# Reshaping a minibinder for a phage tail terminator

Our target is the tail terminator protein from a Bantamvirus, possibly one domain of it. Against it we set a 94-residue helical minibinder.

Target sequence: MSETTRARSDRRLEFLSSLLVTGVAAANYWAVDIDEVTVDHGEHGIVYLSVTLGPLEPCDFEPKAITLGDIEGALNLVKLGEIEFFNPGYRREPTAARMKLLDETDGWDSDYDAWDADCILQIAMFGEIAYG

Starting binder sequence: FYRVYRVVSRLALALLESDEELADENEEAVEELVDIFGMYDRESRRFFREAVERLWEDIQRAKRESDDPREIDRRVLIAQVKAIAAIWEYYMRR

Folding the sequences together gives this model.
Amino acid sequence: MSETTRARSDRRLEFLSSLLVTGVAAANYWAVDIDEVTVDHGEHGIVYLSVTLGPLEPCDFEPKAITLGDIEGALNLVKLGEIEFFNPGYRREPTAARMKLLDETDGWDSDYDAWDADCILQIAMFGEIAYG
Amino acid sequence: FYRVYRVVSRLALALLESDEELADENEEAVEELVDIFGMYDRESRRFFREAVERLWEDIQRAKRESDDPREIDRRVLIAQVKAIAAIWEYYMRR
């Protein structure tokens, strides 16, 4: 029996959704338009499968629907060391080691803060950290 | 903040699915938030209670003001986002 992808379990979906939602909460300095959402009402809470986000002035990007696959992709980029942080040390950063532990435990045995989620959301949106 | 998200999300689902006051669930959420941060003082308990009450009010308002399930889902997300942001701001100010 092959292992299913981690994005398919309820626990995995809740974890990815938590990063998306927490990221939106932390992103109020660069994104304000919460537009179309896609949800699944799970047994343990509301799972947001995608959220369409638009810019807060003076930020200027095209509104985009962010999916849980985009969040997972962003985690992978951090784990591979492909993300450059242009204000290192200004705030806690989602290092490869921390994000690997977070991703491997679906967030159950690891701590992330709202700044981690903000970084992940920006990477999902832009492929890089553009604001902050 | 995953534990904060789980409290807020679970409560939001319960409030969305019920038109009744969920006093026990609201108080349970307050106690969980208190425990997550170790903030057992009276002021912090009041803050978390107020955050939970605003979440309740926002969700009931969303249900009352819209009959489109997609718009309700959007407003419920906004309510959760506001709650998480307020809790984060309170924690950072501590």

Let's look at the site. The target offers a helix running from about Arg11 to Ala25, a set of strands between Ile34 and Val51, and loops around Gly45 and Tyr112, with Ala114 and Trp115 close by. The binder answers with two helices, its first and its fourth, plus Phe1 in a short lead-in loop. Helix 1 lies near the target's helix and loops; helix 4 crosses the strands and reaches Trp115.

Every structure and binding effect here is computed, not measured: plausible, but only a prediction. Each round changes the current best design, which I'll call the reference.

## Round 1: Arg70Lys

The binder bearing Arg70Lys is predicted to perform like the reference, which stays as it is. Position 70 is on helix 4, at the rim. The arginine only grazes the target's Glu36 and Val37, and the lysine only Val37. The substitution keeps the positive charge and had little contact to lose, which probably explains the quiet result.

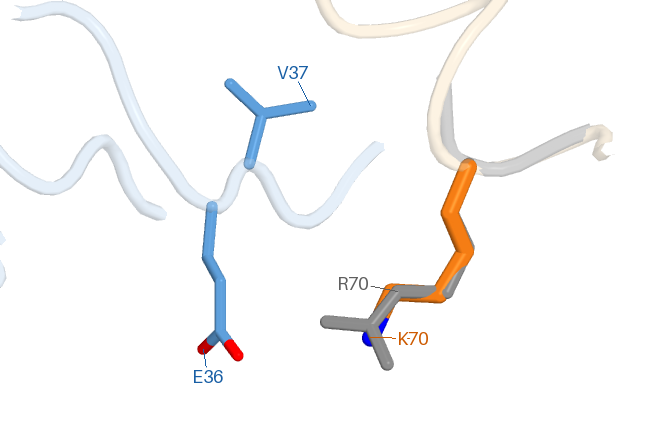
Arg70Lys, with the old side chain in gray, the new one in orange and the target's Glu36 and Val37 in blue. Only one of the repeated predictions is pictured each time, with dashes for its possible hydrogen bonds; the text follows the consensus of the predictions, so the two can differ.

## Round 2: Leu13Met/Asp73Arg

Carrying Leu13Met/Asp73Arg, the binder is probably no different from the reference, so neither substitution is kept. On helix 1, Leu13 touches the target's His41, Gly45 and Ile46; Met13 keeps the last two. On helix 4, Asp73 hydrogen-bonds to His41 and, through its backbone, to Tyr48. Arg73 loses both bonds and keeps only its contact with Val39. New contacts from Leu77 to Val37 and Gln80 to Tyr48 may compensate.

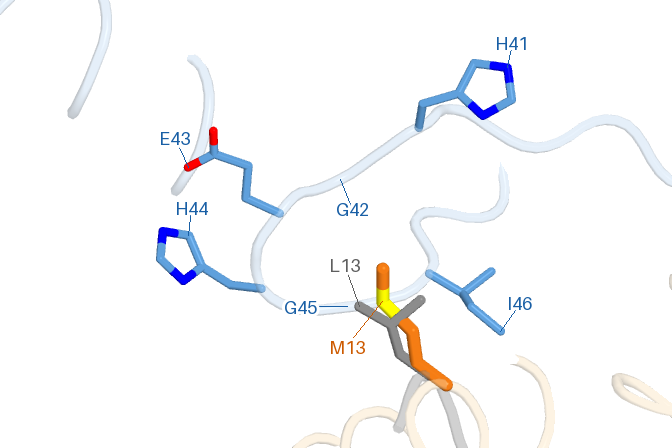
Leu13Met, shown with target residues His41, Gly42, Glu43, His44, Gly45 and Ile46.

## Round 3: Leu77Phe

Consequence of Leu77Phe: preserved binding, by prediction, and the reference stands. Leu77 sits mid-helix 4, against the target's Val21, Tyr48 and Val51. Phenylalanine keeps those and adds Val24, Ile34 and Val37, while the backbone bond from Asp73 to Tyr48 disappears. A larger hydrophobic side chain evidently fits here, though its extra contacts bring no predicted gain.

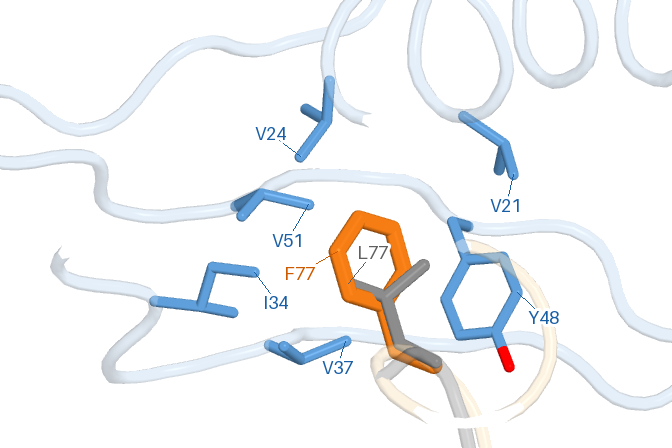
Leu77Phe, shown with target residues Val21, Val24, Ile34, Val37, Tyr48 and Val51.

## Round 4: Gln80Met/Val81Asn

The verdict on Gln80Met/Val81Asn is reduced predicted binding, and the pair is dropped. Both positions are on helix 4. Gln80 gives up its hydrogen bond to the target's Tyr48, and Met80 rests against that ring instead. Val81 touches Val24 and Ala25; Asn81 keeps only Ala25. Nearby, Arg74 and Ile78 lose their hold on Ile34. A polar asparagine in a greasy spot is a likely contributor, but the pair can't be separated here.

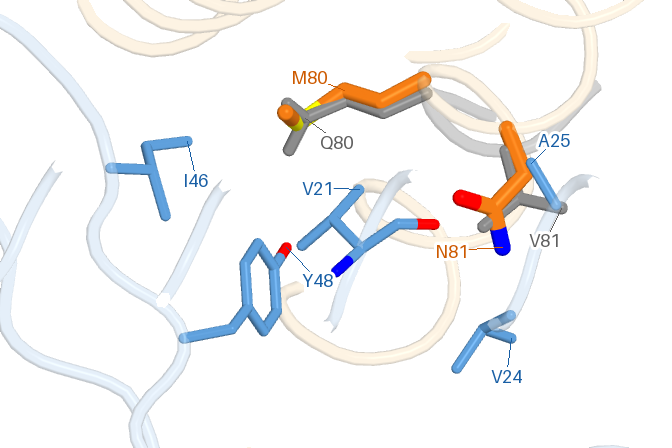
Gln80Met/Val81Asn, shown with target residues Val21, Val24, Ala25, Ile46 and Tyr48.

## Round 5: Arg45Tyr

Our model suggests that Arg45Tyr does not affect recognition of the target, and the reference is unchanged. Position 45 is on helix 3, away from the interface. Neither the arginine nor the tyrosine makes a lasting contact with the target, so even a change from charged to aromatic has little to act on.

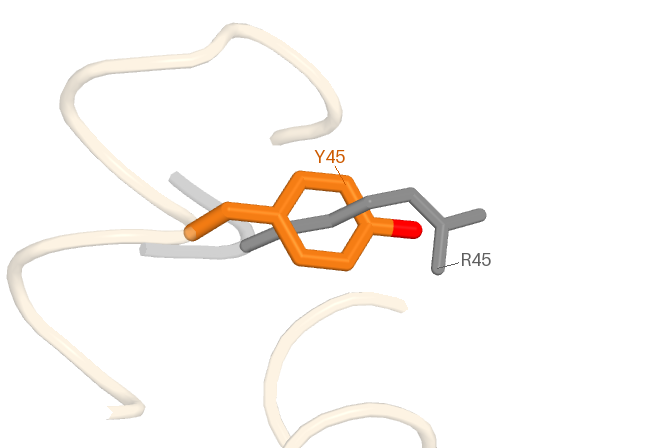
Arg45Tyr, where no target residue is close enough to be drawn.

## Round 6: Val81Trp

Val81Trp is predicted to be a loss for binding, and a large one; the reference keeps its valine. This time position 81 changes alone. Trp81 still meets the target's Val24 and Ala25, and adds Val21, Asp33 and Val51. Yet Arg74 and Ile78 both lose their packing against Ile34. The likeliest reading is size: the bulky ring system gains contacts of its own at its neighbors' expense.

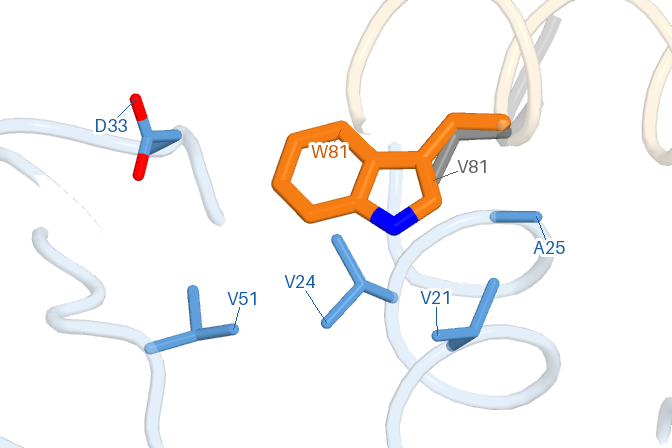
Val81Trp, shown with target residues Val21, Val24, Ala25, Asp33 and Val51.

## Round 7: Leu77Glu/Val81Gln

The binder bearing Leu77Glu/Val81Gln is predicted to underperform the reference by a wide margin, so both substitutions go. Leu77 and Val81 face a hydrophobic patch of the target: Val21, Val24, Ala25 and Val51, with Tyr48 beside it. The model finds no placement it trusts for this variant, so there are no new contacts to read. Putting a charge and a polar amide against that patch is a plausible cause, with the two shares unknown.

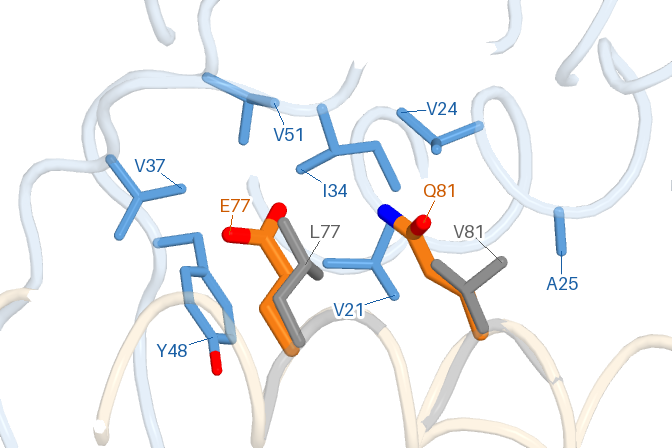
Leu77Glu/Val81Gln, laid onto the earlier design's pose, with target residues Val21, Val24, Ala25, Ile34, Val37, Tyr48 and Val51.

## Round 8: Tyr2Met/Leu13Ala

Carrying Tyr2Met/Leu13Ala, the binder is probably no different from the reference, which remains in place. At the start of helix 1, Tyr2 lies against the target's Glu14, Phe15, Ser18, Gly107 and Tyr112, and its side chain bonds to the backbone of Phe15. Met2 loses that bond and Gly107 but keeps the rest. Ala13 gives up His41 and still touches Gly45 and Ile46. Most of the packing survives, which fits the result.

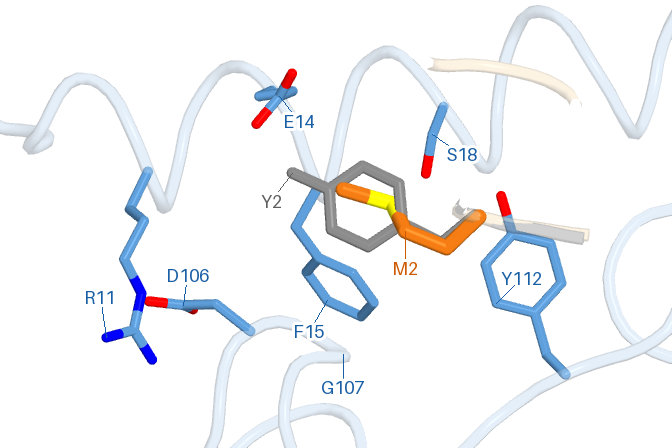
Tyr2Met, shown with target residues Arg11, Glu14, Phe15, Ser18, Asp106, Gly107 and Tyr112.

## Round 9: Asp73Gly/Leu77Ala

Consequence of Asp73Gly/Leu77Ala: weakened binding, with a large predicted drop, and the reference holds. Gly73 has no lasting contact, so Val39, His41 and the backbone bond to Tyr48 are all gone. Ala77 keeps its own backbone bond to Tyr48 but no longer reaches the target's Val21 or Val51. Arg74 and Ile78 also let go of Ile34. Both substitutions cut away side chain, and the lost packing probably matters, but we can't apportion the blame.

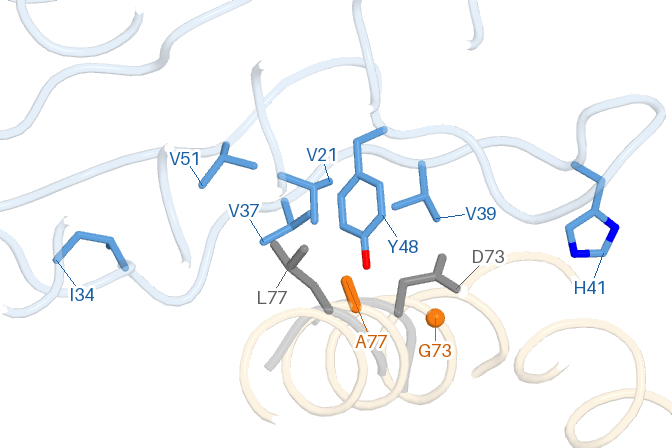
Asp73Gly/Leu77Ala, shown with target residues Val21, Ile34, Val37, Val39, His41, Tyr48 and Val51.

## Round 10: Tyr2Ser

The verdict on Tyr2Ser is unchanged binding, as far as the prediction goes, and the reference keeps Tyr2. The small serine leaves the target's Glu14, Phe15, Ser18 and Gly107, retaining only Tyr112. In return it hydrogen-bonds to Asp111 through both side chain and backbone. Those polar contacts may offset the lost aromatic surface.

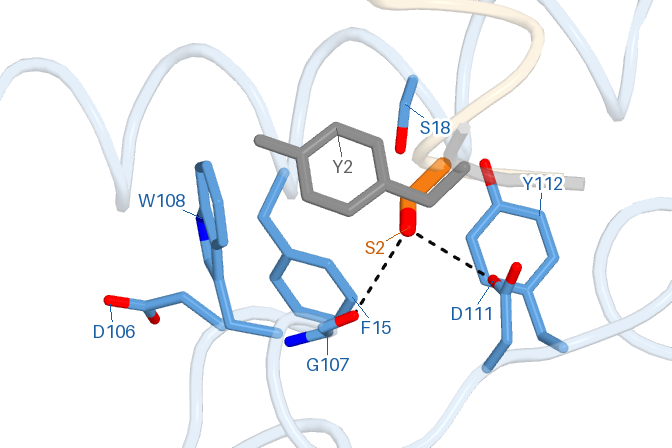
Tyr2Ser, shown with target residues Phe15, Ser18, Asp106, Gly107, Trp108, Asp111 and Tyr112.

## Round 11: Leu16Tyr

Our model suggests that Leu16Tyr does not affect recognition of the target, so the reference stays put. Leu16, further along helix 1, merely skims the target's His41 and Ile46. Tyr16 settles against His41. One more aromatic contact at the edge seems to count for little.

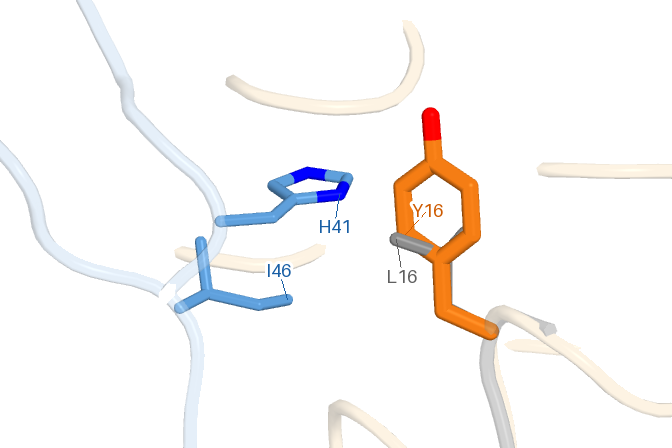
Leu16Tyr, shown with target residues His41 and Ile46.

## Round 12: Asp73Glu/Val81Gly

Asp73Glu/Val81Gly is a predicted loss for binding, and the reference is retained. Glu73 reproduces every contact of Asp73: Val39, His41 and Tyr48. Gly81, by contrast, only skims the target's Ala25 and loses Val24. Arg74 now pairs with Asp35 instead of holding Ile34. The contacts point toward the missing side chain at 81, though the two substitutions were never tested apart.

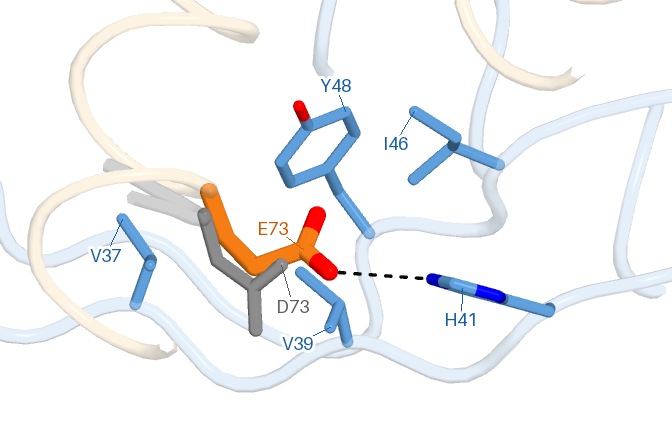
Asp73Glu, shown with target residues Val37, Val39, His41, Ile46 and Tyr48.

## Round 13: Arg74Trp/Ile78Leu

The binder bearing Arg74Trp/Ile78Leu is predicted to fall far short of the reference, and neither change is adopted. Arg74 packs along the target's Ile34, Asp35 and Val37, and its side chain bonds to the backbone of Ile34, which Ile78 also touches. Again the model offers no trustworthy placement, so the new contacts are unknown. Tryptophan removes a positive charge beside Asp35, which may contribute; leucine's share is unclear.

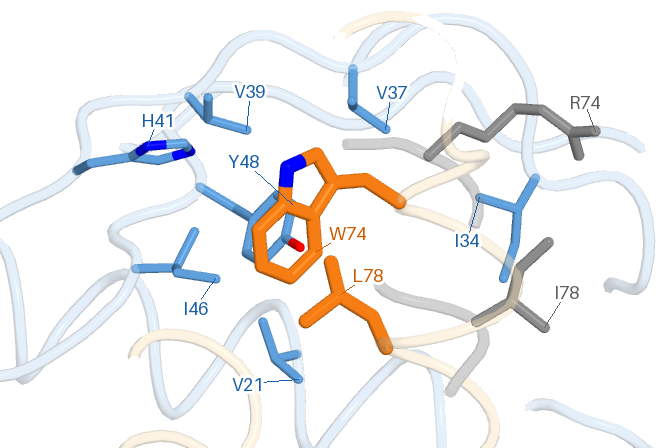
Arg74Trp/Ile78Leu, laid onto the earlier design's pose, with target residues Val21, Ile34, Val37, Val39, His41, Ile46 and Tyr48.

## Round 14: Ala12Lys/Gln80Met

Carrying Ala12Lys/Gln80Met, the binder is probably stronger than the reference, and both substitutions carry forward. On helix 1, Ala12 only grazes the target's Ile46; the side chain of Lys12 hydrogen-bonds to that residue's backbone. Met80 gives up the bond to Tyr48 and makes only light contact there. Arg3 gains a salt bridge with Asp111, while Tyr5 loses its bonds to Ser17 and Ile46. Lysine's longer, polar reach may help, but the pair shares the credit.

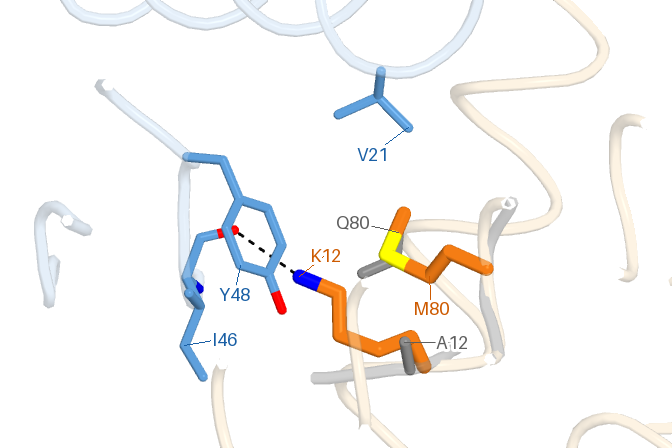
Ala12Lys/Gln80Met, shown with target residues Val21, Ile46 and Tyr48.

## Round 15: Tyr2Phe

Consequence of Tyr2Phe: preserved binding, according to the model, and the new reference keeps its tyrosine. Phe2 loses the side-chain bond to the backbone of the target's Phe15. It keeps the packing and the backbone bond to Asp111, and adds Trp108. Retaining the aromatic ring probably makes up for the missing hydroxyl.

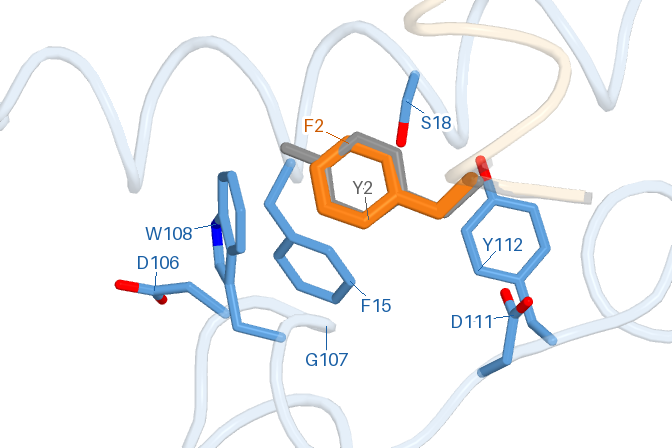
Tyr2Phe, shown with target residues Phe15, Ser18, Asp106, Gly107, Trp108, Asp111 and Tyr112.

## Round 16: Phe1Met

The verdict on Phe1Met is improved binding, with a large predicted gain, and Met1 joins the reference. Phe1 touches the target's Thr22, Tyr112 and Asp113, with backbone bonds to Asp111 and Tyr112. Met1 keeps all of this and adds Ala114. Further along, Trp88 now meets Asp113, and Glu89 bonds to Asn28. A flexible, non-aromatic side chain may suit this spot better, though such modest contact changes don't fully explain so large an effect.

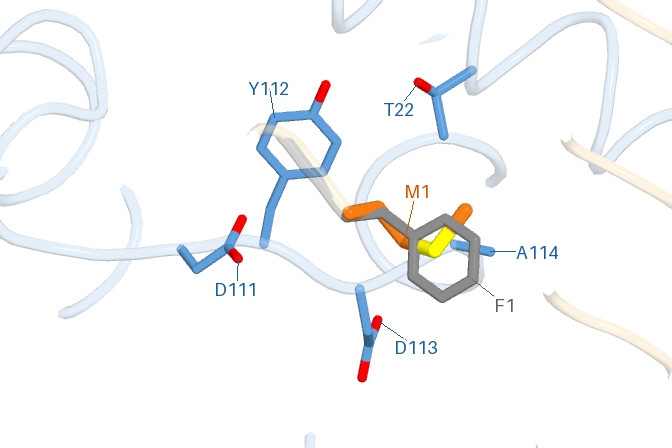
Phe1Met, shown with target residues Thr22, Asp111, Tyr112, Asp113 and Ala114.

## Round 17: Leu13Tyr

Our model suggests that Leu13Tyr does not affect recognition of the target, so Leu13 stays. In this reference, Leu13 rests on the target's His44 and Gly45; Tyr13 just brushes Gly45. The contact was small to begin with, so losing most of it probably costs little.

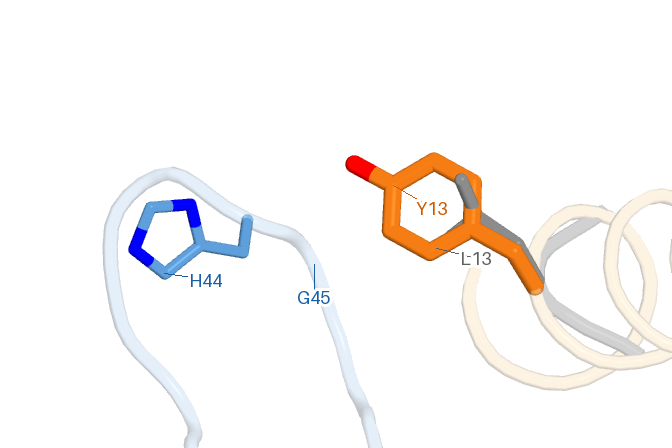
Leu13Tyr, shown with target residues His44 and Gly45.

## The design we end with

The best design overall is the reference from Phe1Met, which also carries Ala12Lys and Gln80Met. It is predicted to bind far better than the starting binder.

Final binder sequence: MYRVYRVVSRLKLALLESDEELADENEEAVEELVDIFGMYDRESRRFFREAVERLWEDIQRAKRESDDPREIDRRVLIAMVKAIAAIWEYYMRR

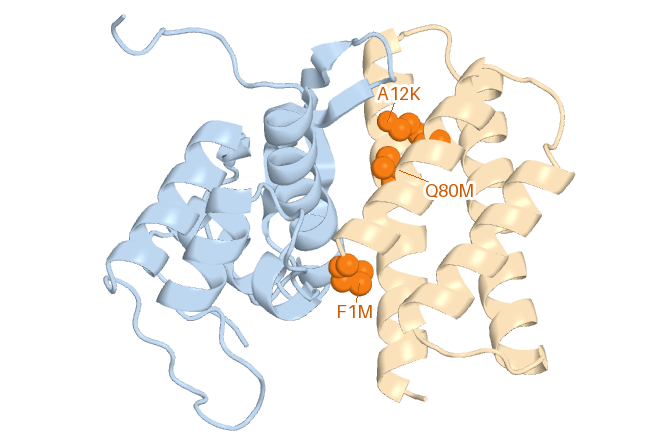
The whole final complex, target in pale blue and binder in pale orange, with the side chains that differ from the start as orange spheres.

## What this target wants from a binder

The predictions favor a helix 4 that stays hydrophobic where it meets the target's Val21, Val24, Ala25 and Val51. Position 81 is the most demanding: valine is the best side chain tried. Tryptophan alone is costly, and asparagine, glutamine and glycine all appear in losing pairs. Position 77 accepts leucine or phenylalanine; alanine and glutamate appear only in pairs that lose heavily.

Keep Arg74 and Ile78 against Ile34, since replacing them together is predicted to be very costly. Position 73 is harder to read: arginine passes in one pair, while glycine and glutamate sit in losing ones. Met80 appears in both a losing and a winning pair, so its effect depends on company or context.

On helix 1, position 2 is forgiving, with tyrosine, phenylalanine and serine predicted about equal, and methionine too when paired with Ala13. Positions 13 and 16 also tolerate change. Lys12 is worth keeping, with the caveat that it arrived alongside Met80. The clearest single gain is methionine at position 1, beside Thr22, Tyr112 and Asp113.

So spend the effort on the hydrophobic stretch of helix 4 and on the binder's first residue. Avoid charge, polarity or excess bulk at the valine site, and expect little from the rim.